# Recognition of an IS200-like transposase domain by a minibinder

A tyrosine projects from a helix of the target, offering an aromatic ring for a binder to pack around. Nearby lie an exposed strand edge and several acidic side chains. The target is a bacterial transposase IS200-like domain-containing protein, and its partner is a 74-residue minibinder.

Target sequence: MRERKRTRLIGFDYTTPGAYFITAVVKDRLCVFGDINGGSCSLNVYGYIVADQWHWLHEQYSYLTEDEFVVMPNHVHGIINIPDSVENGGAGNGRDRSLQKIKSLSELVGAFKTTSSKRIHKSGLPSFRWQKSFYERIVRNDQELKRIQEYIHSNPLRWERDIENSRDFNVGDGRDRSLQKQSTGNRSVQDYYDKIIAPG

Starting binder: MRRIRLRGEYLETMRRALKIVREARAAGERGIVLVIVLDPRSPRREYYIDVVSLEPGSEEALRYERRVGPLLRR

In silico complex, binder last:
């Protein structure tokens, strides 16, 4: 049978075992979580909530293995490791309702976004929203994993040149915001991260 | 001002920091900020994470809030 359509169908392979690099961005790239000054990141109450809910995700779904994660002023990067199968007391996953089922990547990121949003709203920012979609990519080999881990690890040092740091784009630009959309389209964001992960 | 500095790999250090924040909140502390610093010259890829407790309404706390937004006050 021919392979799936070029879109890989929504939900297809989202439960495929592997490490997934993800990026979730605050709507309009608003720097809600804190500030970076000289490579030092100071998280406010909203940044703390986001870090806490990332940790909660791994407590809630204990079959997930924690990996590199960072909270930036207007986005997060993380690695979600989805296991083959397993384990938690007869974790035949999949169809067994009495056992914890392995969630899809979309379900996991959705749970993270929903619970962090609820806490942020209750903590005094009811207008807070994540961008609707998120960047994701399955890690294909150990070299890509190392590049992604290094990117996440050193991300605060890169903040001034980060694709998500749009506040520097307003200096003297006044023409309008339509000129900025070319660099923030989904395709261009994917190209940006793909070049970091697989420069070859 | 109270400051607890943790050092180590990011994941383990953040986990410890979050536990300290949870315990401080349960004890009624407010004005908590997390300051995360990657040492760019560290060959071991280490972070410092500071859990900083500031007195609500102090000059120092207000200065932080103007720069980074609301501190942990609830």
């Amino acid at each position: 049978m021919r392979e799936r359509k070029r879109t890989r169908l929504i939900g297809f392979d989202y439960t495929t075992p592997g490490a997934y690099f993800i990026t979730a961005v605050v709507k309009d790239r608003l720097c809600v979580f804190g500030d970076i000054n000289g490579g030092s990141c100071s998280l406010n109450v909203y940044g703390y909530i986001v870090a806490d809910q990332w940790h909660w995700l791994h407590e809630q779904y204990s079959y997930l293995t924690e990996d590199e994660f960072v909270v930036m002023p207007n986005h997060v990067h993380g690695i979600i490791n989805i296991p083959d199968s397993v384990e938690n007391g007869g974790a035949g996953n999949g169809r067994d309702r009495s056992l914890q089922k392995i969630k899809s990547l979309s379900e996991l990121v959705g749970a993270f976004k929903t619970t962090s949003s609820k806490r942020i709203h209750k903590s005094g920012l009811p207008s807070f929203r994540w961008q609707k979609s998120f960047y994701e990519r399955i890690v294909r080999n150990d070299q890509e994993l190392k590049r992604i881990q290094e990117y996440i690890h050193s991300n605060p040092l890169r903040w001034e040149r980060d694709i998500e740091n749009s506040r520097d784009f307003n200096v003297g630009d006044g023409r309008d915001r339509s000129l900025q959309k070319q660099s923030t389209g989904n395709r261009s964001v994917q190209d940006y991260y793909d070049k970091i992960i697989a420069p070859g | 001002m109270r400051r607890i500095r943790l050092r180590g790999e990011y994941l383990e250090t953040m986990r410890r920091a979050l536990k300290i924040v949870r315990e401080a909140r349960a004890a009624g502390e407010r004005g908590i900020v997390l300051v995360i610093v990657l040492d760019p010259r560290s060959p071991r890829r280490e972070y410092y994470i500071d859990v900083v407790s500031l007195e609500p309404g102090s000059e120092e706390a207000l200065r932080y809030e103007r720069r980074v937004g609301p501190l942990l006050r609830r």

All structures and binding outcomes here are computed, not measured.

That tyrosine is target Y48, initially contacted by binder L18, V21, R25 and L72. The binder's first helix lies across target A51, D52 and H55, while its second strand pairs with target C41 and L43. Each mutant is compared with the baseline, the best design so far. Residues belong to the binder unless labelled as the target's.

## The paired strand and the helices

V37→Y, in the second strand, is predicted to leave the binder about as potent as the starting design. Tyrosine rests against target S40 just as valine does, suggesting that the larger ring finds little more to grip. Elsewhere, M14 gains contact with target A51 and the I32 backbone hydrogen-bonds to target Y48, while L38 loses target S154. The baseline stands.

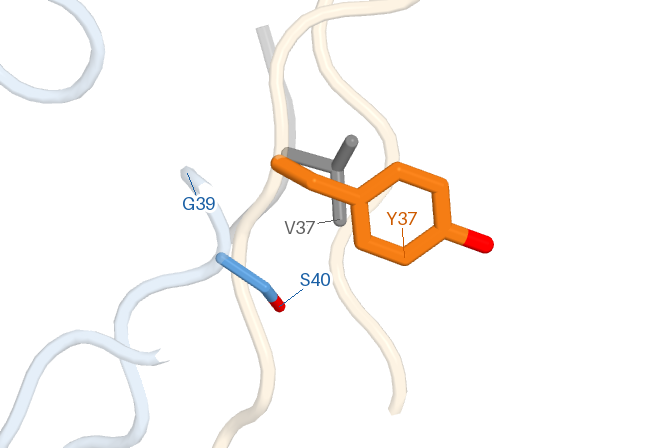
V37→Y beside target G39 and S40, with the old side chain gray, the new one orange and target residues blue. Throughout, dashed lines are the polar contacts of just the one model drawn; a bond that most other predictions lack is treated as absent in the text.

After L18→Y in the first helix and R67→S in the second, predicted binding deteriorates sharply. Leucine fits against target Y48, A51 and D52, whereas tyrosine keeps only the alanine and reaches target H55. Serine cannot replace the salt bridge from R67 to target D35. Either loss could be responsible, and neither mutation is kept.

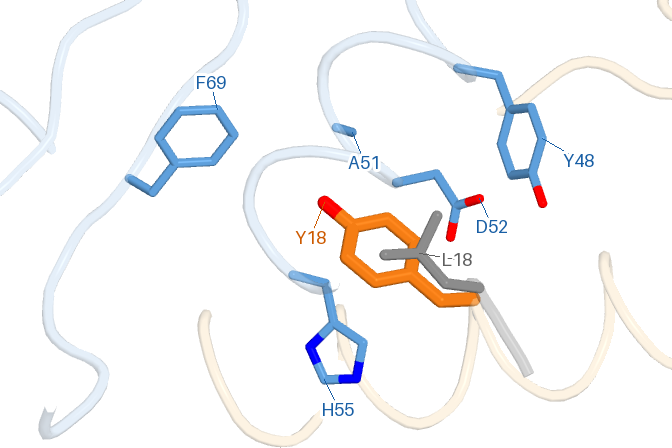
L18→Y among target Y48, A51, D52, H55 and F69.

According to the prediction, the E9→K mutant binds better than the baseline. Neither side chain at this loop position touches the target consistently, and V37 loses its contact with target S40, so the contacts do not explain the gain. A more positive binder may suit this acidic site. K9 enters the baseline.

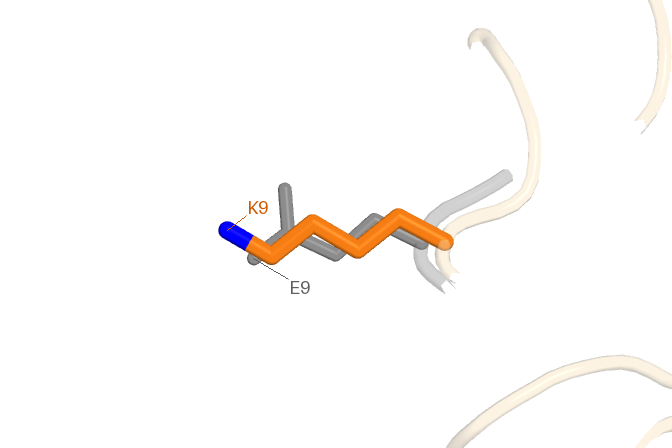
E9→K, with no target residue close enough to be drawn.

The binder next takes R22→Y in the first helix, with R25→L and P40→Y in loops. What follows is a large predicted impairment. In the baseline, R22 forms a salt bridge with target D52, R25 lies against target Y48, and P40 has no regular partner. The mutant cannot be placed reliably on the target, so loss of the charge pair is only a possible cause. All three mutations are dropped.

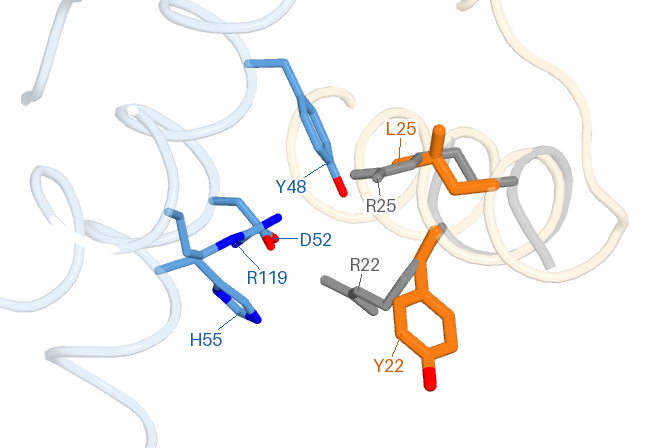
R22→Y and R25→L, overlaid on the earlier pose near target Y48, D52, H55 and R119.

R15→K, in the first helix, is expected to leave binding potency about equal. Lysine preserves both the packing against target H55 and the salt bridge to target E66, as suits another long, positively charged side chain. With no clear gain, R15 stays.

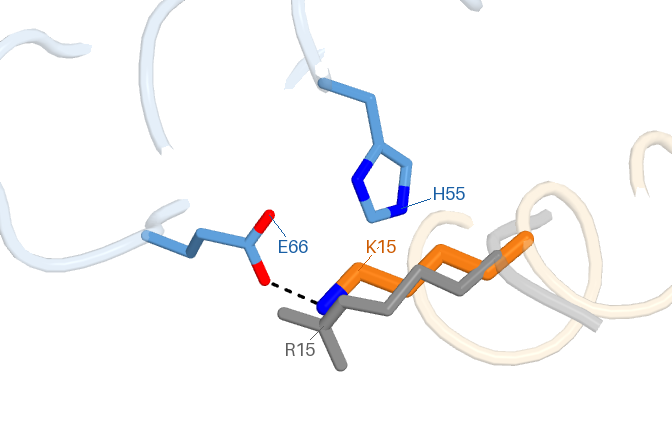
R15→K beside target H55 and E66.

## The tyrosine patch and its surroundings

With R25→F and P70→Y in loops and L38→W in the second strand, modelled binding falls steeply. R25 leans on target Y48, while L38 and P70 lack persistent contacts in this baseline. No dependable bound arrangement emerges for the mutant. The added rings may crowd the interface or disturb the fold, but their effects cannot be separated, and the set is discarded.

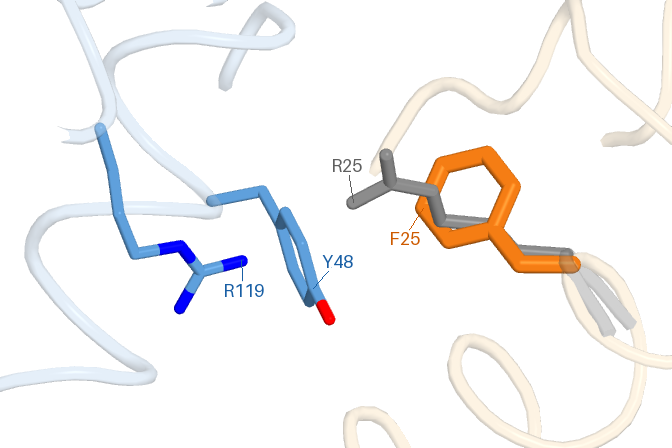
R25→F, overlaid on the earlier pose near target Y48 and R119.

The I36→V mutant, altered in the second strand, is predicted to bind much like the baseline. Isoleucine only grazes target S40 and C41 here. With valine, the backbone hydrogen-bonds to that of target C41, and V37 regains target S40. These adjustments bring no evident advantage, and I36 remains.

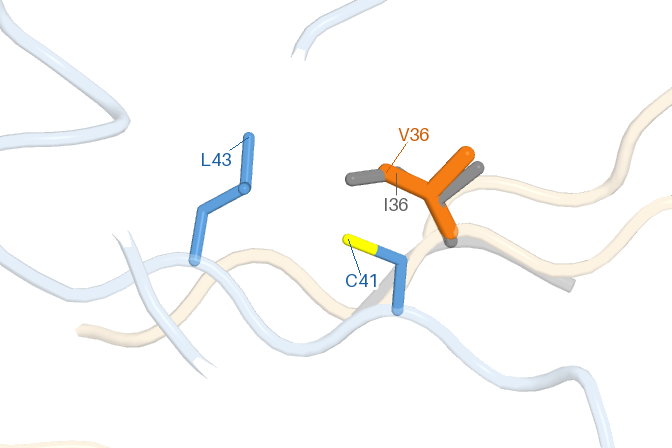
I36→V beside target C41 and L43.

M14→F in the first helix is combined with R25→W in the following loop, and the computed result is severe impairment. Methionine ordinarily nestles against target L43 and A51, and arginine against target Y48. Rigid rings may fit poorly where flexible chains sit, although the mutant's position is too uncertain to show this. The baseline is unchanged.

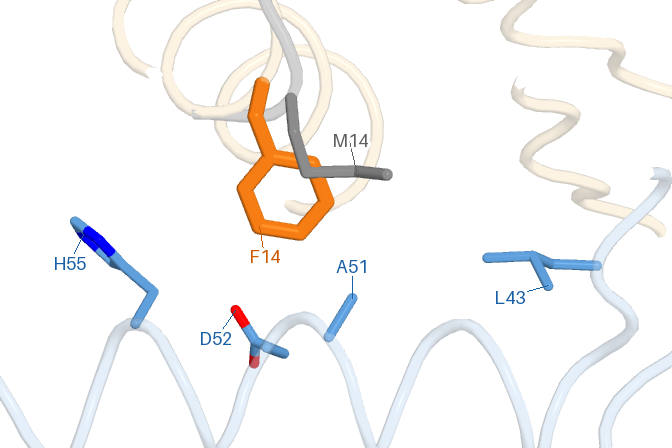
M14→F, overlaid on the earlier pose near target L43, A51, D52 and H55.

R15→E, in the first helix, is predicted to render the binder far less potent. Glutamate still touches target H55, but the salt bridge to target E66 disappears and an acid replaces its positive partner. Since lysine is tolerated here, charge appears to matter more than arginine's particular shape. R15 is retained.

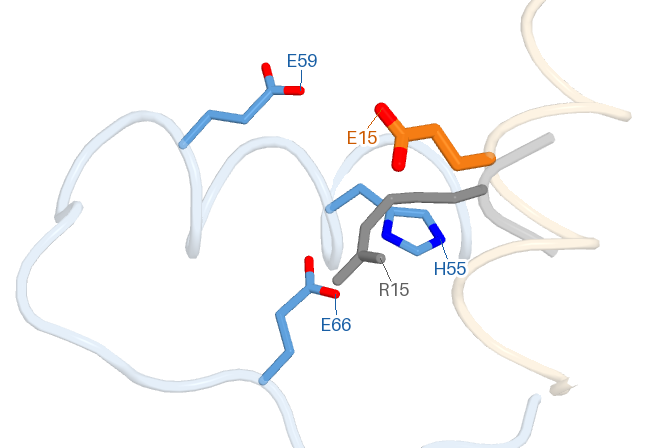
R15→E near target H55, E59 and E66.

## The second helix and the strand edge

Following G31→V and V37→T in the second strand and V68→L in the second helix, predicted binding improves. Position 31 has no stable target contact before or after. Threonine's hydroxyl turns a glancing contact with target S40 into a hydrogen bond, and L68 reaches target Y46 where valine merely brushes target D35. V33 and Y64 also gain packing against target S42 and N44, respectively. The credit cannot be divided, and all three mutations join the baseline.

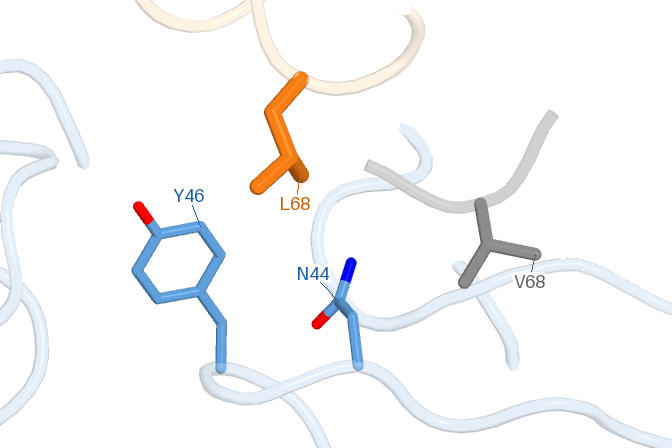
V68→L near target N44 and Y46, with the old binder overlaid on the new pose.

The binder then receives Y10→F in the first helix, with Y64→V and L68→H in the second. The consequence is a large loss of predicted binding. F10 keeps target F69 but loses target V70 and, lacking a hydroxyl, the hydrogen bond to the target V71 backbone. V64 gives up a bond to the target V45 backbone and scarcely reaches target N44. Position 68 moves from target Y46 to N44, and L11 gains target E66. The lost hydrogen bonds are a plausible cause, though neither is tested alone. The mutant is set aside.

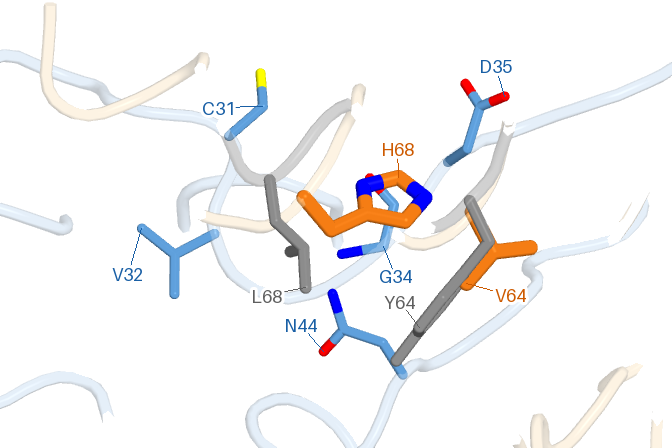
L68→H and Y64→V near target G34, D35 and N44, with the old binder overlaid on the new pose.

According to the prediction, the mutant with L11→S in the first helix and I36→N in the second strand binds better than the baseline. Serine gives up leucine's packing on target H55 and F69 and only skims the surface. N36 keeps the backbone bond to target C41 and packs there instead of on target L43.

The binder also shifts. L34 trades target Y48 for packing on target L43, R67 hydrogen-bonds to target S42, and L68 meets target G34. Meanwhile R15 loses a hydrogen bond to target H55, and V33 leaves target S42. The benefit may come from this reseating as a whole. Both mutations are carried forward.

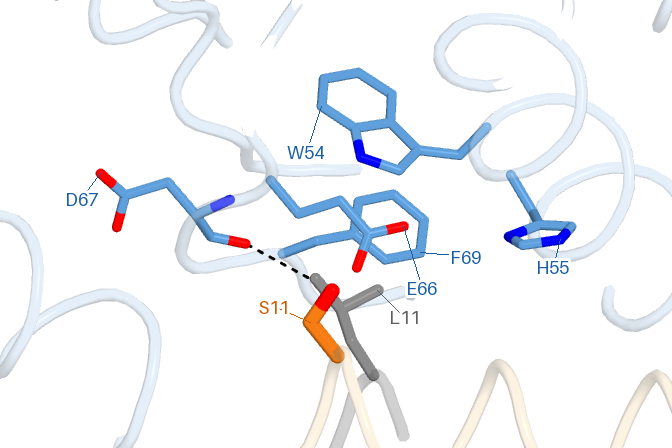
L11→S near target W54, H55, E66, D67 and F69.

## Nonpolar contacts around the strand

L34→A and L38→Y in the second strand, with L72→F in the fourth, are expected to make the binder much less potent. Alanine loses both the backbone pairing and the close packing with target L43. Y38 keeps target L157 but loses target H153, and F72 hardly meets target V45, where leucine covers both it and target Y48. S11 gains a hydrogen bond to the target F69 backbone, apparently too little to offset these scattered losses. The leucines stay.

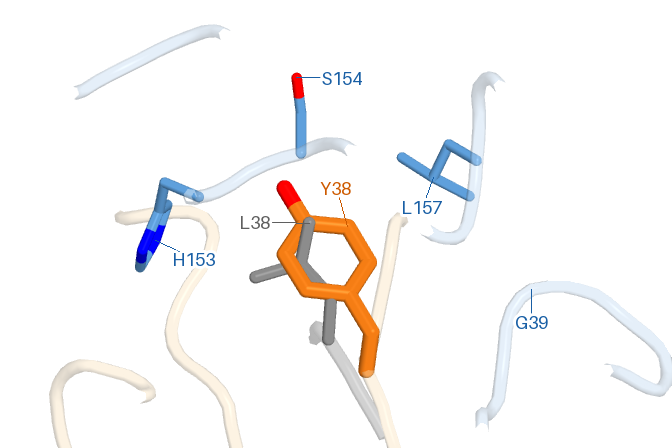
L38→Y near target G39, H153, S154 and L157.

After L34→V alone, computed binding remains comparable. Valine loses leucine's hold on target L43, but the binder shifts so that V33 supplies the backbone bond, while R25 and the V31 backbone engage target Y48. N36 and T37 lose their hydrogen bonds to target C41 and S40, and L38 leaves target H153. The strand seems to find an alternative pairing of similar worth. The baseline keeps L34.

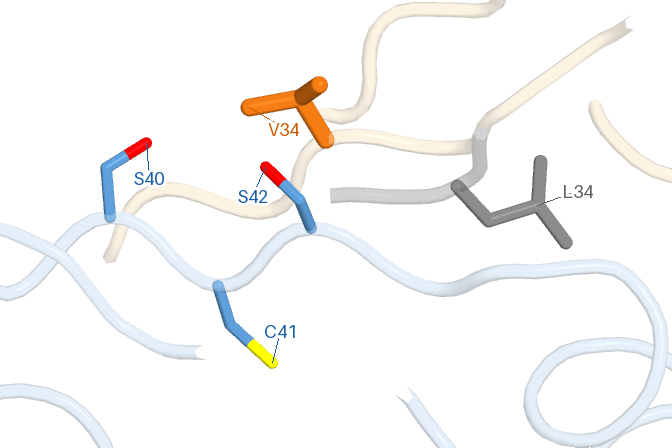
L34→V near target S40, C41 and S42, with the old binder overlaid on the new pose.

The mutant with M14→I in the first helix and L68→V in the second is predicted to bind far worse than the baseline. Isoleucine largely loses methionine's contact with target A51. V68 retains target G34 and D35 and its backbone bond to target N44, but packs on that asparagine in place of target S42. P70 gains packing on target V45, while Y10 loses its bond to target V71. These shorter, β-branched side chains may seat the helices less well. Neither is adopted.

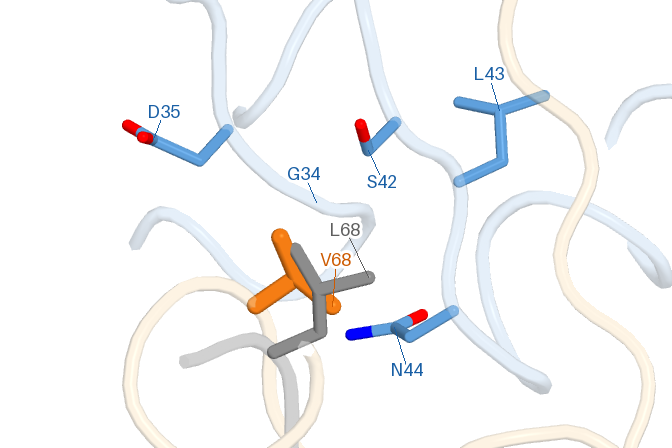
L68→V among target G34, D35, S42, L43 and N44.

## The interface as a whole

The best design carries E9→K, L11→S, G31→V, I36→N, V37→T and V68→L. It is predicted to bind far better than the starting design, with a confidently modelled interface.

Final binder: MRRIRLRGKYSETMRRALKIVREARAAGERVIVLVNTLDPRSPRREYYIDVVSLEPGSEEALRYERRLGPLLRR

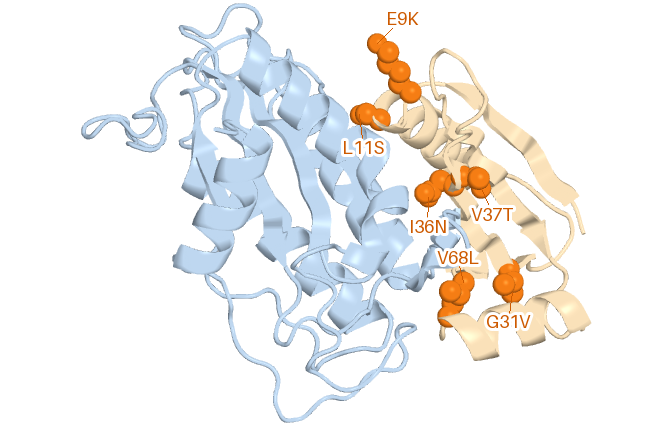
The final complex, with the target pale blue, the binder pale orange and side chains that differ from the start as orange spheres.

The predictions favor positive side chains opposite the target's acids. The clearest case is arginine or lysine at position 15, facing target E66. R22, R45 and R67 likewise pair with target D52, E150 and D35, and lysine is preferred to glutamate at position 9.

They also favor aliphatic side chains around target Y48 and A51, supplied by M14, L18, V21 and L72. L38 and Y47 cover target H153, and L68 lies over target G34 and S42. Backbone bonds from positions 34, 36 and 70 hold target L43, C41 and V45, supported by hydroxyl groups at Y10 and T37. Positions 36 and 37 accept several side chains, and position 11 can be small and polar, at least alongside N36.

The predictions argue most directly against an acid at position 15. With less certainty, because the mutations come in groups, they disfavor new aromatic rings around target Y48 and A51, removal of the hydrogen-bonding tyrosines, and β-branched replacements for M14 and L68.